# Interface mutations in a nanobody against an HTH cro/C1-type domain-containing protein

Target, an HTH cro/C1-type domain-containing protein: MKNNAIGSNWKDVRAELFSKEEILESDMRVAIMSELIEARNEKGISQKKLEEMSGVSQPVIARMETGKTSPQLDTVLKVLASLGKTLAVVPLEHEQV

Starting nanobody (VHH): DVQLVESGGGLVQPGGSLRLSCAASGFIYGILELGWFRQAPGKEREFIGAINVAADRTYYAVSEKGRFTISRDNSKNTLYLQMNSLRPEDTAVYYCAAEVLSRSSILGPESTYYWGQGTLVTVSS

In silico complex, binder last:
Amino acid sequence: MKNNAIGSNWKDVRAELFSKEEILESDMRVAIMSELIEARNEKGISQKKLEEMSGVSQPVIARMETGKTSPQLDTVLKVLASLGKTLAVVPLEHEQV
Amino acid sequence: DVQLVESGGGLVQPGGSLRLSCAASGFIYGILELGWFRQAPGKEREFIGAINVAADRTYYAVSEKGRFTISRDNSKNTLYLQMNSLRPEDTAVYYCAAEVLSRSSILGPESTYYWGQGTLVTVSS
Repeated sequence: MKNNAIGSNWKDVRAELFSKEEILESDMRVAIMSELIEARNEKGISQKKLEEMSGVSQPVIARMETGKTSPQLDTVLKVLASLGKTLAVVPLEHEQV
Repeated sequence: DVQLVESGGGLVQPGGSLRLSCAASGFIYGILELGWFRQAPGKEREFIGAINVAADRTYYAVSEKGRFTISRDNSKNTLYLQMNSLRPEDTAVYYCAAEVLSRSSILGPESTYYWGQGTLVTVSS
């Protein structure tokens, strides 16, 4: 396998190392994490209060906020709903548009 | 504005160890994939390794294999590079690169990337 790193810039390295599927998953994970943290902070509520509101345990919420876990869809929807948010399925963006 | 600040560089003897940090700040949404690069005097910048958001996948250039370890702490938005068994040829300015989520919309997520200013590592007796 050729060493593809010599002289590489970040954009090329990222595209080669991470599949489109991995990039989409990372983007969504970070977006959910950011919305969760921002919504809690904006409402002035703790992770423990969010547990009470959502029925999802505080340790699960804490792990979601680190970005290190892949929670089940129903878990994500419960937490987001408690914050007045939800998920939608949308078409993939065309880069030339 | 997004800033990446590397630290931890310095003078170290051959065979020594050094831990570099890269702290990210100023972003609105969040930090995606992170990577380390280096540029030795008179040489092209080369890729060292990268780590995904969950920190459960790391990728390393073949040339460094076994001596360097990449990790990240998402609670501090900080990337680390642990370098062991350092050699004079490891002397370089070390840079971090970050992909940063710039928006998430009905049209899909968008990101852009940033470079740090670099930290100098000198390996010399």

The site is largely helical. It combines nonpolar target residues (W10, V13, L17, F18, V30) with charged ones (R14, E22, D27), and all three CDRs and part of the framework face it. All structures and outcomes here are computed from models of the interface, and none is measured.

Each trial mutates the template, the best design so far, which is replaced only when a variant improves on it. Target residues are labelled as such, and all others belong to the nanobody. Numbering is sequential along each chain.

## 1. P109->R

P109 in CDR3 rests against target D27. The mutation is predicted to be harmless, and the template stays. Arginine forms a salt bridge with target D27 but also approaches target R14, so attraction and repulsion may cancel.

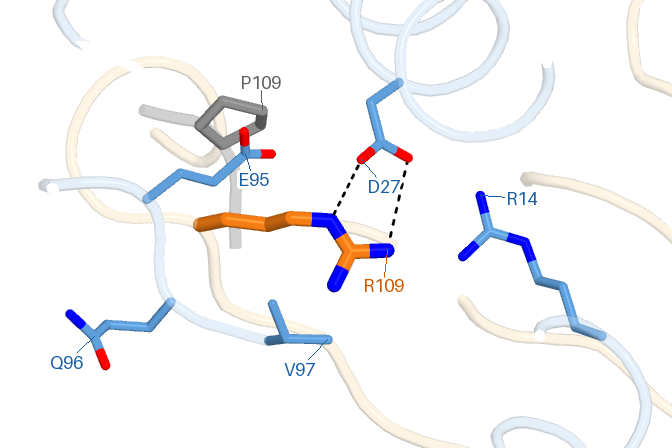
P109->R near target R14 and D27, with the old side chain gray, the new one orange and target residues blue. Only one of the repeated predictions is pictured each time, with dashes for its possible hydrogen bonds; the text goes by what most predictions agree on, which may be fewer bonds.

## 2. A55->L

A55 in CDR2 only grazes target K68. The variant is predicted to bind more tightly and becomes the template. The pose shifts and leucine meets target F18 and S26, probably covering surface that alanine is too short to reach.

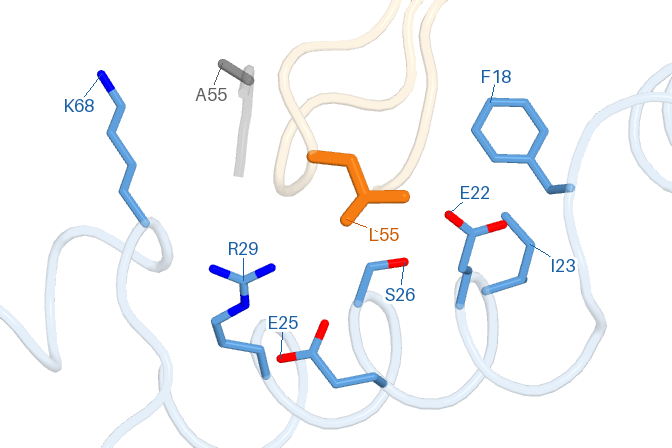
A55->L with target F18, S26 and K68.

## 3. L32->N

L32 in CDR1 lies against target D27 and V30. Asparagine is computed to be strongly unfavorable. The complex cannot be modelled reliably, but a polar amide plausibly suits the nonpolar surface of target V30 poorly.

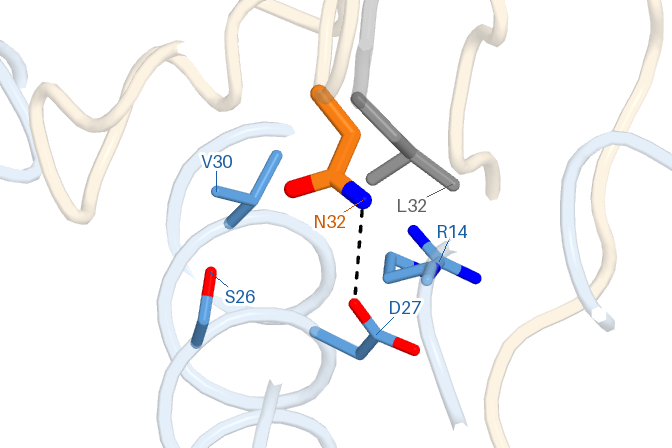
L32->N with target D27 and V30.

## 4. Y29->V + L107->F + Y113->F + Y114->F

Y29 in CDR1 touches target I37. In CDR3, L107 grazes target V90 and P91, Y113 contacts target W10 and K11, and Y114 has no steady partner. The set is computed to be neutral. V29 meets target S34 and I37, and the phenylalanines behave like their predecessors, suggesting that the Y113 hydroxyl is dispensable.

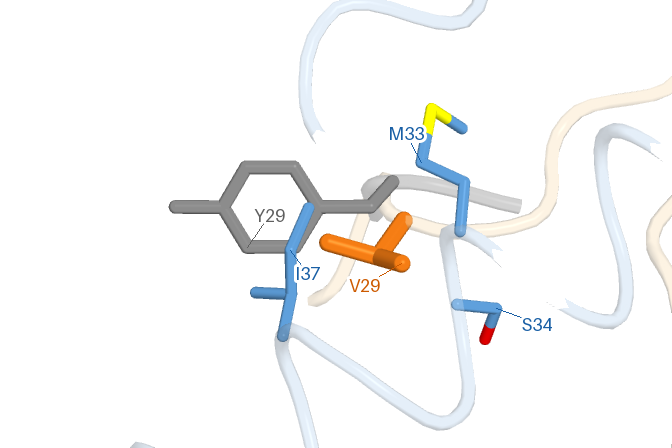
Y29->V with target M33, S34 and I37.

## 5. Y113->Q

Y113 sits against target W10 and K11. The glutamine variant is predicted to bind more weakly. Q113 only brushes target G7 and W10, so the likely cost is lost packing against the tryptophan.

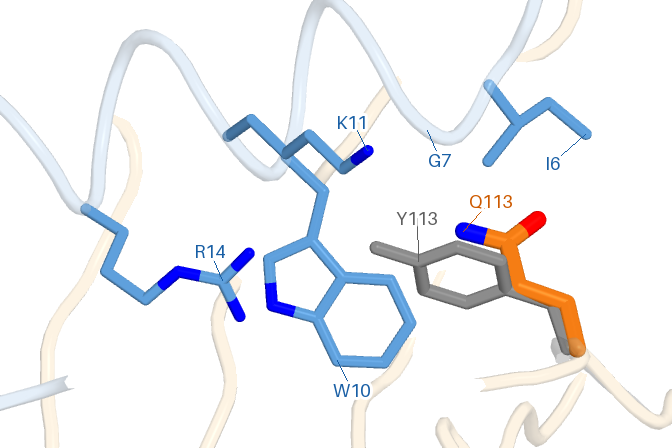
Y113->Q with target G7, W10 and K11.

## 6. R57->K + P109->F + T112->S + Y113->D

R57 in CDR2 contacts target F18 and forms a salt bridge with target E22. P109 touches target D27 and M28, Y113 touches target W10 and K11, and T112 has no steady partner. Together the mutations are predicted to be harmless. In a shifted pose, K57 barely reaches target E22, F109 adds target A31, and D113 still packs against target W10. Gains may offset losses.

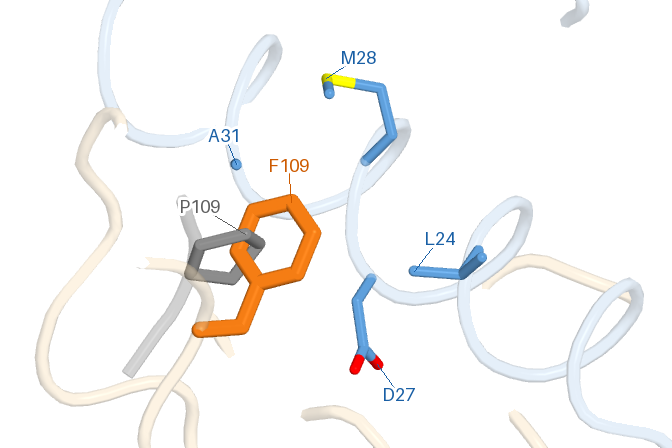
P109->F with target D27, M28 and A31.

## 7. P109->R + S111->K

P109 lies on target D27 and M28, while S111 makes no lasting contact. The pair is computed to be favorable and is carried forward. K111 forms a salt bridge with target D27, despite nearing target R14, and R109 contacts target E93. Since P109->R alone is neutral on the starting design, the lysine is the likelier contributor, although it is not tested alone.

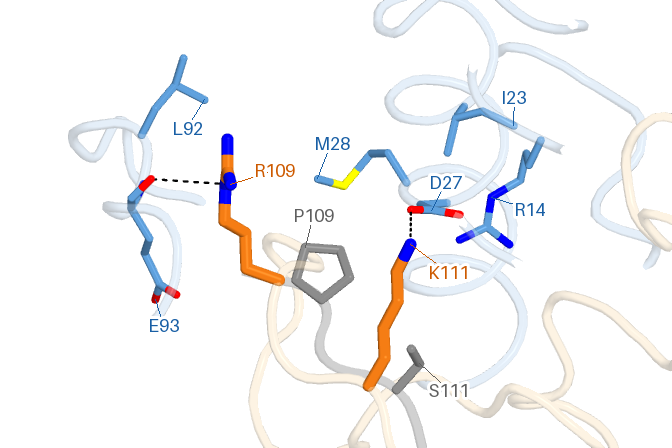
P109->R + S111->K with target R14, D27 and E93.

## 8. Y29->F + L32->I + L101->T + R109->K

Y29 contacts target M33, S34 and I37, and L32 contacts target D27 and V30. In CDR3, L101 touches target A31 and R109 target E93. Predicted binding is essentially unchanged. F29 keeps target I37, K109 has no steady partner, and both I32 and T101 meet target V30. Isoleucine apparently preserves the nonpolar character of position 32.

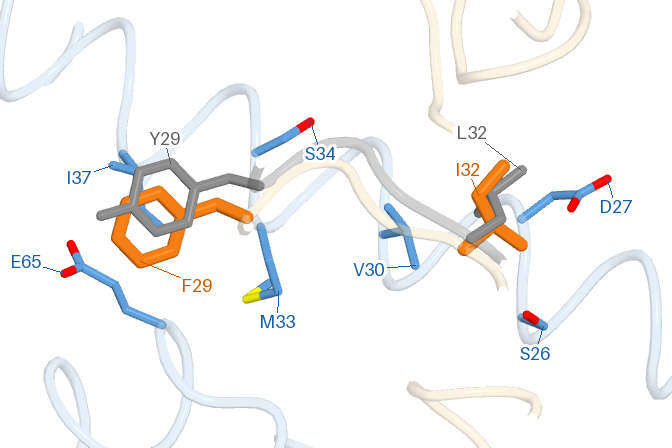
Y29->F + L32->I with target V30, S34 and I37.

## 9. E33->Q

E33 in CDR1 packs against target W10 and R14, with a hydrogen bond to the first and a salt bridge to the second. The mutation is predicted to be harmful. Glutamine keeps the packing but loses both polar interactions. Because the two side chains are nearly the same shape, the charged carboxylate is probably what matters.

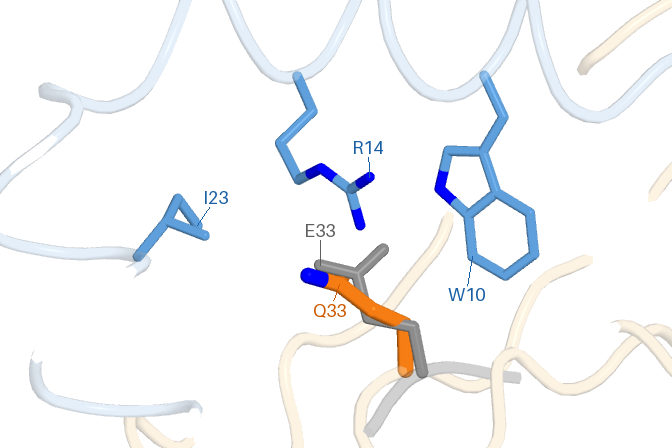
E33->Q with target W10 and R14.

## 10. E33->F + R103->N + R109->Q + K111->F

Three of these residues form salt bridges: E33 with target R14, R103 in CDR3 with target E35 and E42, and K111 with target D27. R109 touches target E93. The variant is predicted to bind much more weakly, and its placement is uncertain. Removing several charge pairs is a plausible cause, but no single mutation can be blamed.

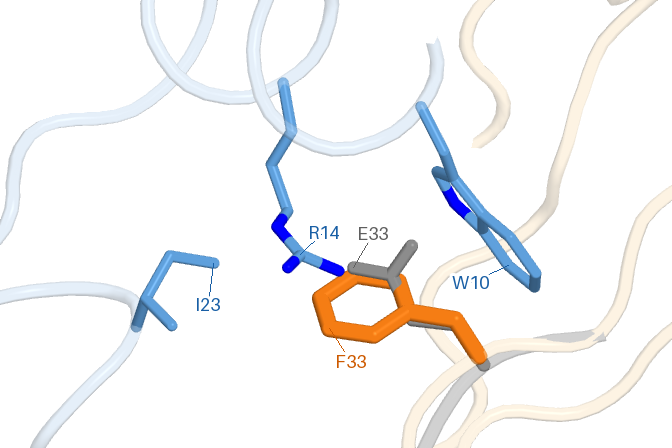
E33->F laid onto the template's pose, with target W10, R14 and I23.

## 11. R57->H + G108->D

R57 contacts target F18 and pairs with target E22, while G108 in CDR3 grazes target D27. The combination is computed to be unfavorable. Histidine keeps target F18 but loses the salt bridge, and D108 finds no stable contact. Either the missing bridge or a new acid near target D27 could be responsible.

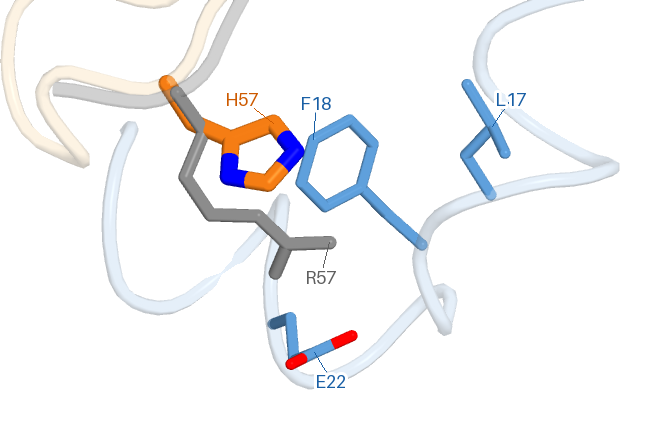
R57->H with target L17, F18 and E22.

## 12. Y29->N + L32->W + R57->V + R109->Q

In the template, Y29 touches target M33, S34 and I37, and L32 touches target D27 and V30. R57 engages target F18 and E22, and R109 target E93. This set is predicted to be very harmful. No dependable pose emerges, so crowding by W32 and loss of the R57 salt bridge remain conjectures.

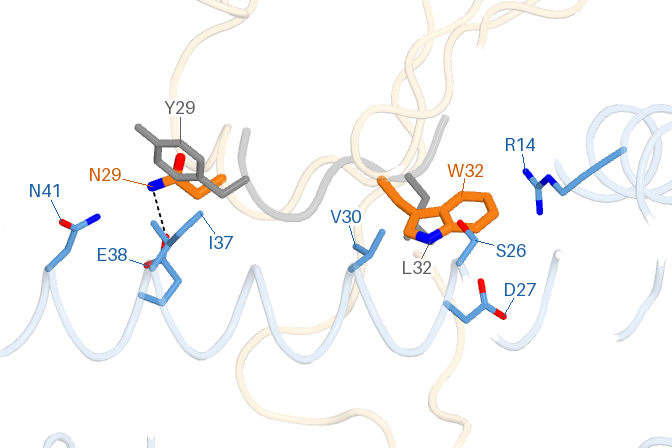
L32->W + Y29->N with target D27, V30 and I37.

## 13. E33->A + R109->F

E33 bonds to target W10 and R14, and R109 rests on target E93. Weaker binding is predicted. The pose shifts, A33 retains only packing against target W10, and F109 settles on target D27, M28 and A31. L55 and R57 also leave target F18. The result fits a need for the E33 carboxylate, though the two mutations are not separated.

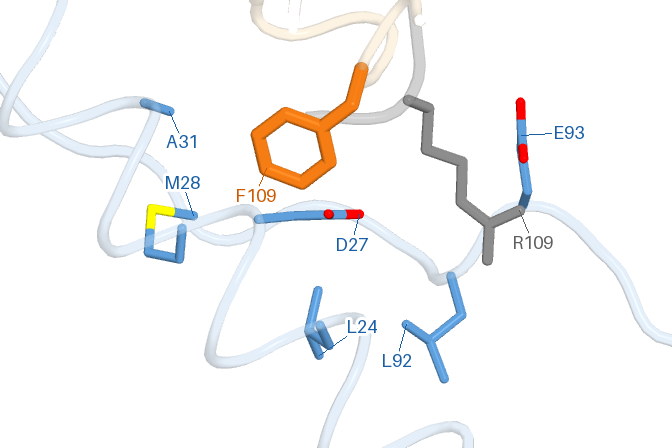
R109->F with target D27, M28, A31 and E93.

## 14. N52->Q + R57->L + A97->L + I106->H

In CDR2, N52 brushes target I23 and S26, and R57 engages target F18 and E22. In CDR3, A97 touches target W10, and I106 grazes target M28, A31 and L87. The set is computed to be unfavorable. Q52 gains target F18 and S26, L57 touches target E22 without a salt bridge, and L97 stays on target W10. The pose shifts and E33 loses its hydrogen bond, so lost polar interactions may outweigh the added packing.

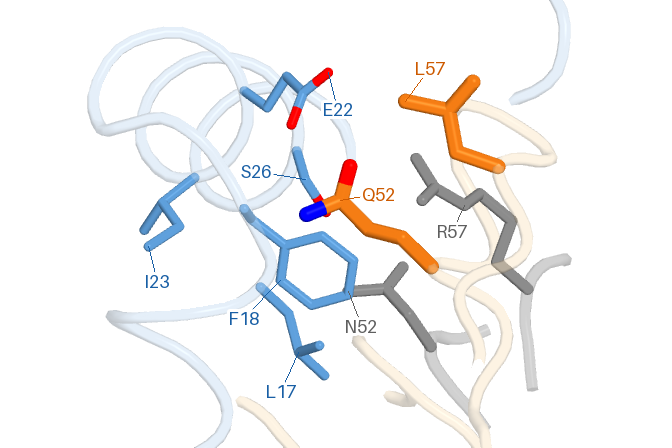
N52->Q + R57->L with target F18, E22 and S26.

## 15. Y29->P + Y113->E

Y29 lies along target M33, S34 and I37, and Y113 against target W10. The variant is predicted to bind more weakly. P29 keeps target S34 and I37, while E113 still packs against target W10 and hydrogen-bonds to its backbone. These local contacts do not explain the decline. The cost may lie in a shifted pose, where E33 and Y59 lose their hydrogen bonds to target W10.

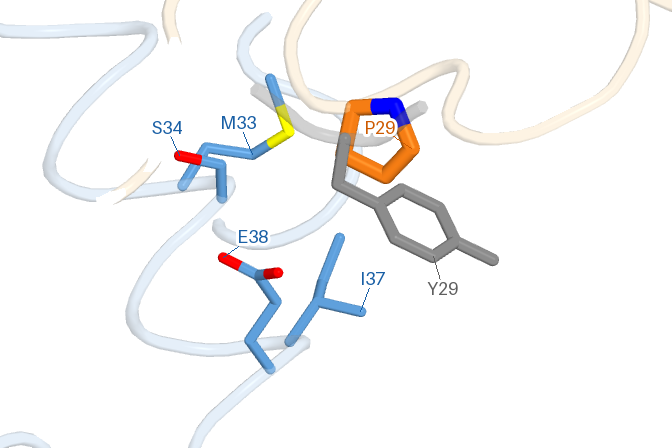
Y29->P with target M33, S34 and I37.

## 16. N52->G + E99->Y + L101->A + G108->A

E99 in CDR3 contacts target W10 and forms a salt bridge with target R14, and L101 touches target A31. N52 only skims target I23 and S26, as G108 does target D27. The mutations are computed to be highly unfavorable, leaving no trustworthy model of the complex. Replacing the acid beside target R14 with a bulky ring is one possible cause.

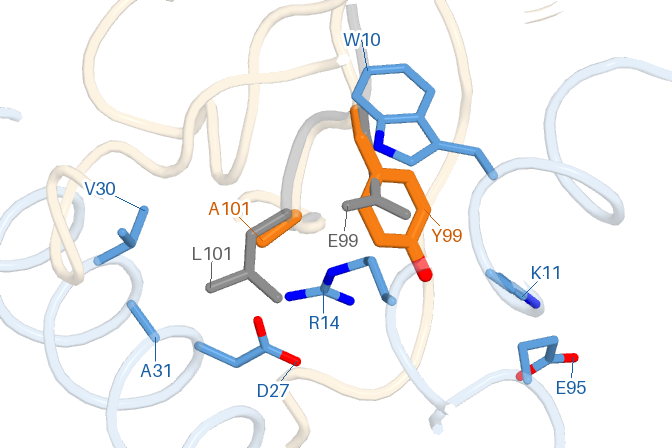
E99->Y + L101->A with target W10, R14 and A31.

## 17. G30->R + L34->M + L101->Y + R109->N

In CDR1, G30 grazes target V30 and S34, and L34 grazes target W10. L101 touches target A31, and R109 target E93. The set is predicted to be helpful and gives the new template.

R30 forms a salt bridge with target E38, to which Y29 now hydrogen-bonds. Y101 spans target A31, S34 and E35, hydrogen-bonding to the last. N109 bonds to the backbone of target H94 and E95, while M34 remains marginal. Fuller engagement of the acidic helix probably contributes, but the credit belongs to the group.

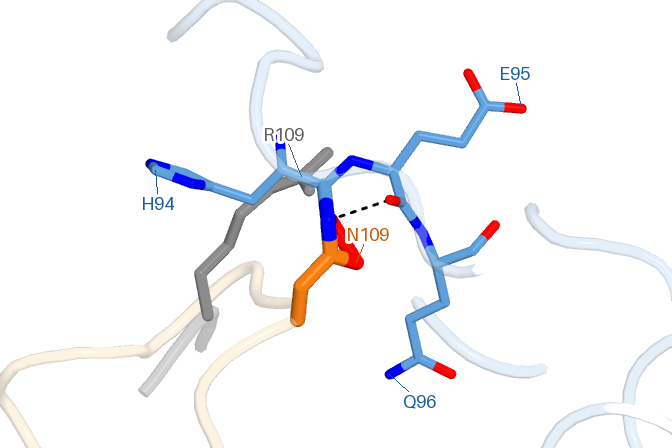
R109->N with target H94, E95 and Q96, the old binder laid onto the new pose.

## 18. L107->R

L107 rests on target V90. Arginine is computed to be neutral, and the template stays. It only brushes target V90, P91 and E93, suggesting that this loop contact contributes little.

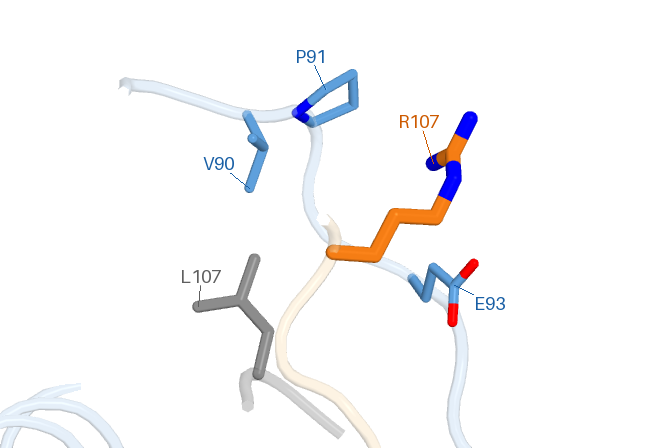
L107->R with target V90, P91 and E93, the old binder laid onto the new pose.

## 19. Y29->L + Y101->R

Y29 contacts target S34, I37 and E38, and Y101 contacts target A31, S34 and E35. Predicted binding is about the same, so both tyrosines are retained. L29 packs against target M33 and I37. R101 hydrogen-bonds to target S34 and forms a salt bridge with target E35 as R103 loses its own, which may amount to an even exchange.

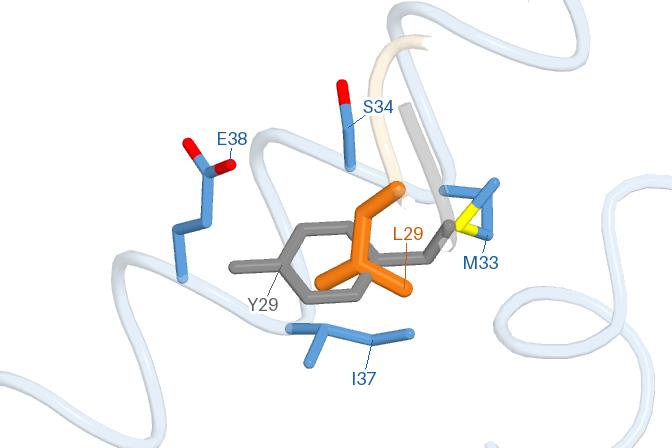
Y29->L with target M33, I37 and E38.

## Final design and target preferences

The best design is that of trial 17: DVQLVESGGGLVQPGGSLRLSCAASGFIYRILEMGWFRQAPGKEREFIGAINVALDRTYYAVSEKGRFTISRDNSKNTLYLQMNSLRPEDTAVYYCAAEVYSRSSILGNEKTYYWGQGTLVTVSS

It differs from the start by G30->R + L34->M + A55->L + L101->Y + P109->N + S111->K. It is predicted to bind much more tightly than the start, with moderate confidence in the modelled interface.

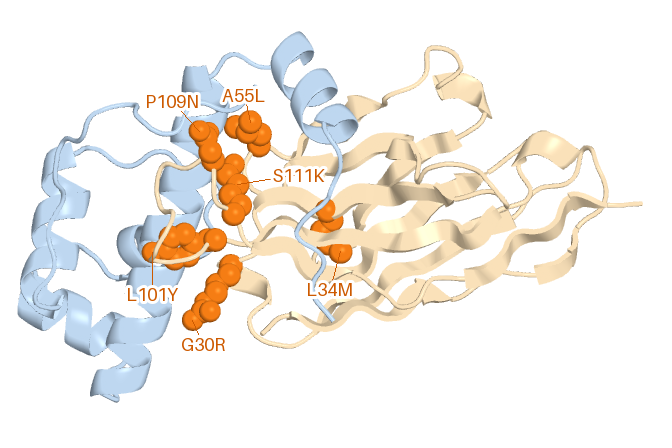
The final complex, with the target pale blue, the nanobody pale orange and side chains that differ from the start as orange spheres.

The predictions favor a binder that surrounds target W10, here with F37, F47, A50, Y59, A97 and Y113, and offers acids to target R14 through E33 and E99. Single mutations support an acid at position 33, aliphatic side chains at 32 and 55 against target V30 and F18, and a residue at 113 that maintains packing on target W10.

Around this core, combined mutations suggest a preference for basic residues facing target acids: R57 with target E22, K111 with target D27, and R30 and R103 with target E38 and E35. Position 101 suits a long side chain able to bond to target E35, whether tyrosine or arginine. Positions 29, 107 and 109 accept several chemistries.

The predictions disfavor neutralizing E33, placing asparagine at 32 or placing glutamine at 113. Sets that remove the charge of R57 or E99, or put tryptophan at 32, also fare poorly, although those mutations are never isolated.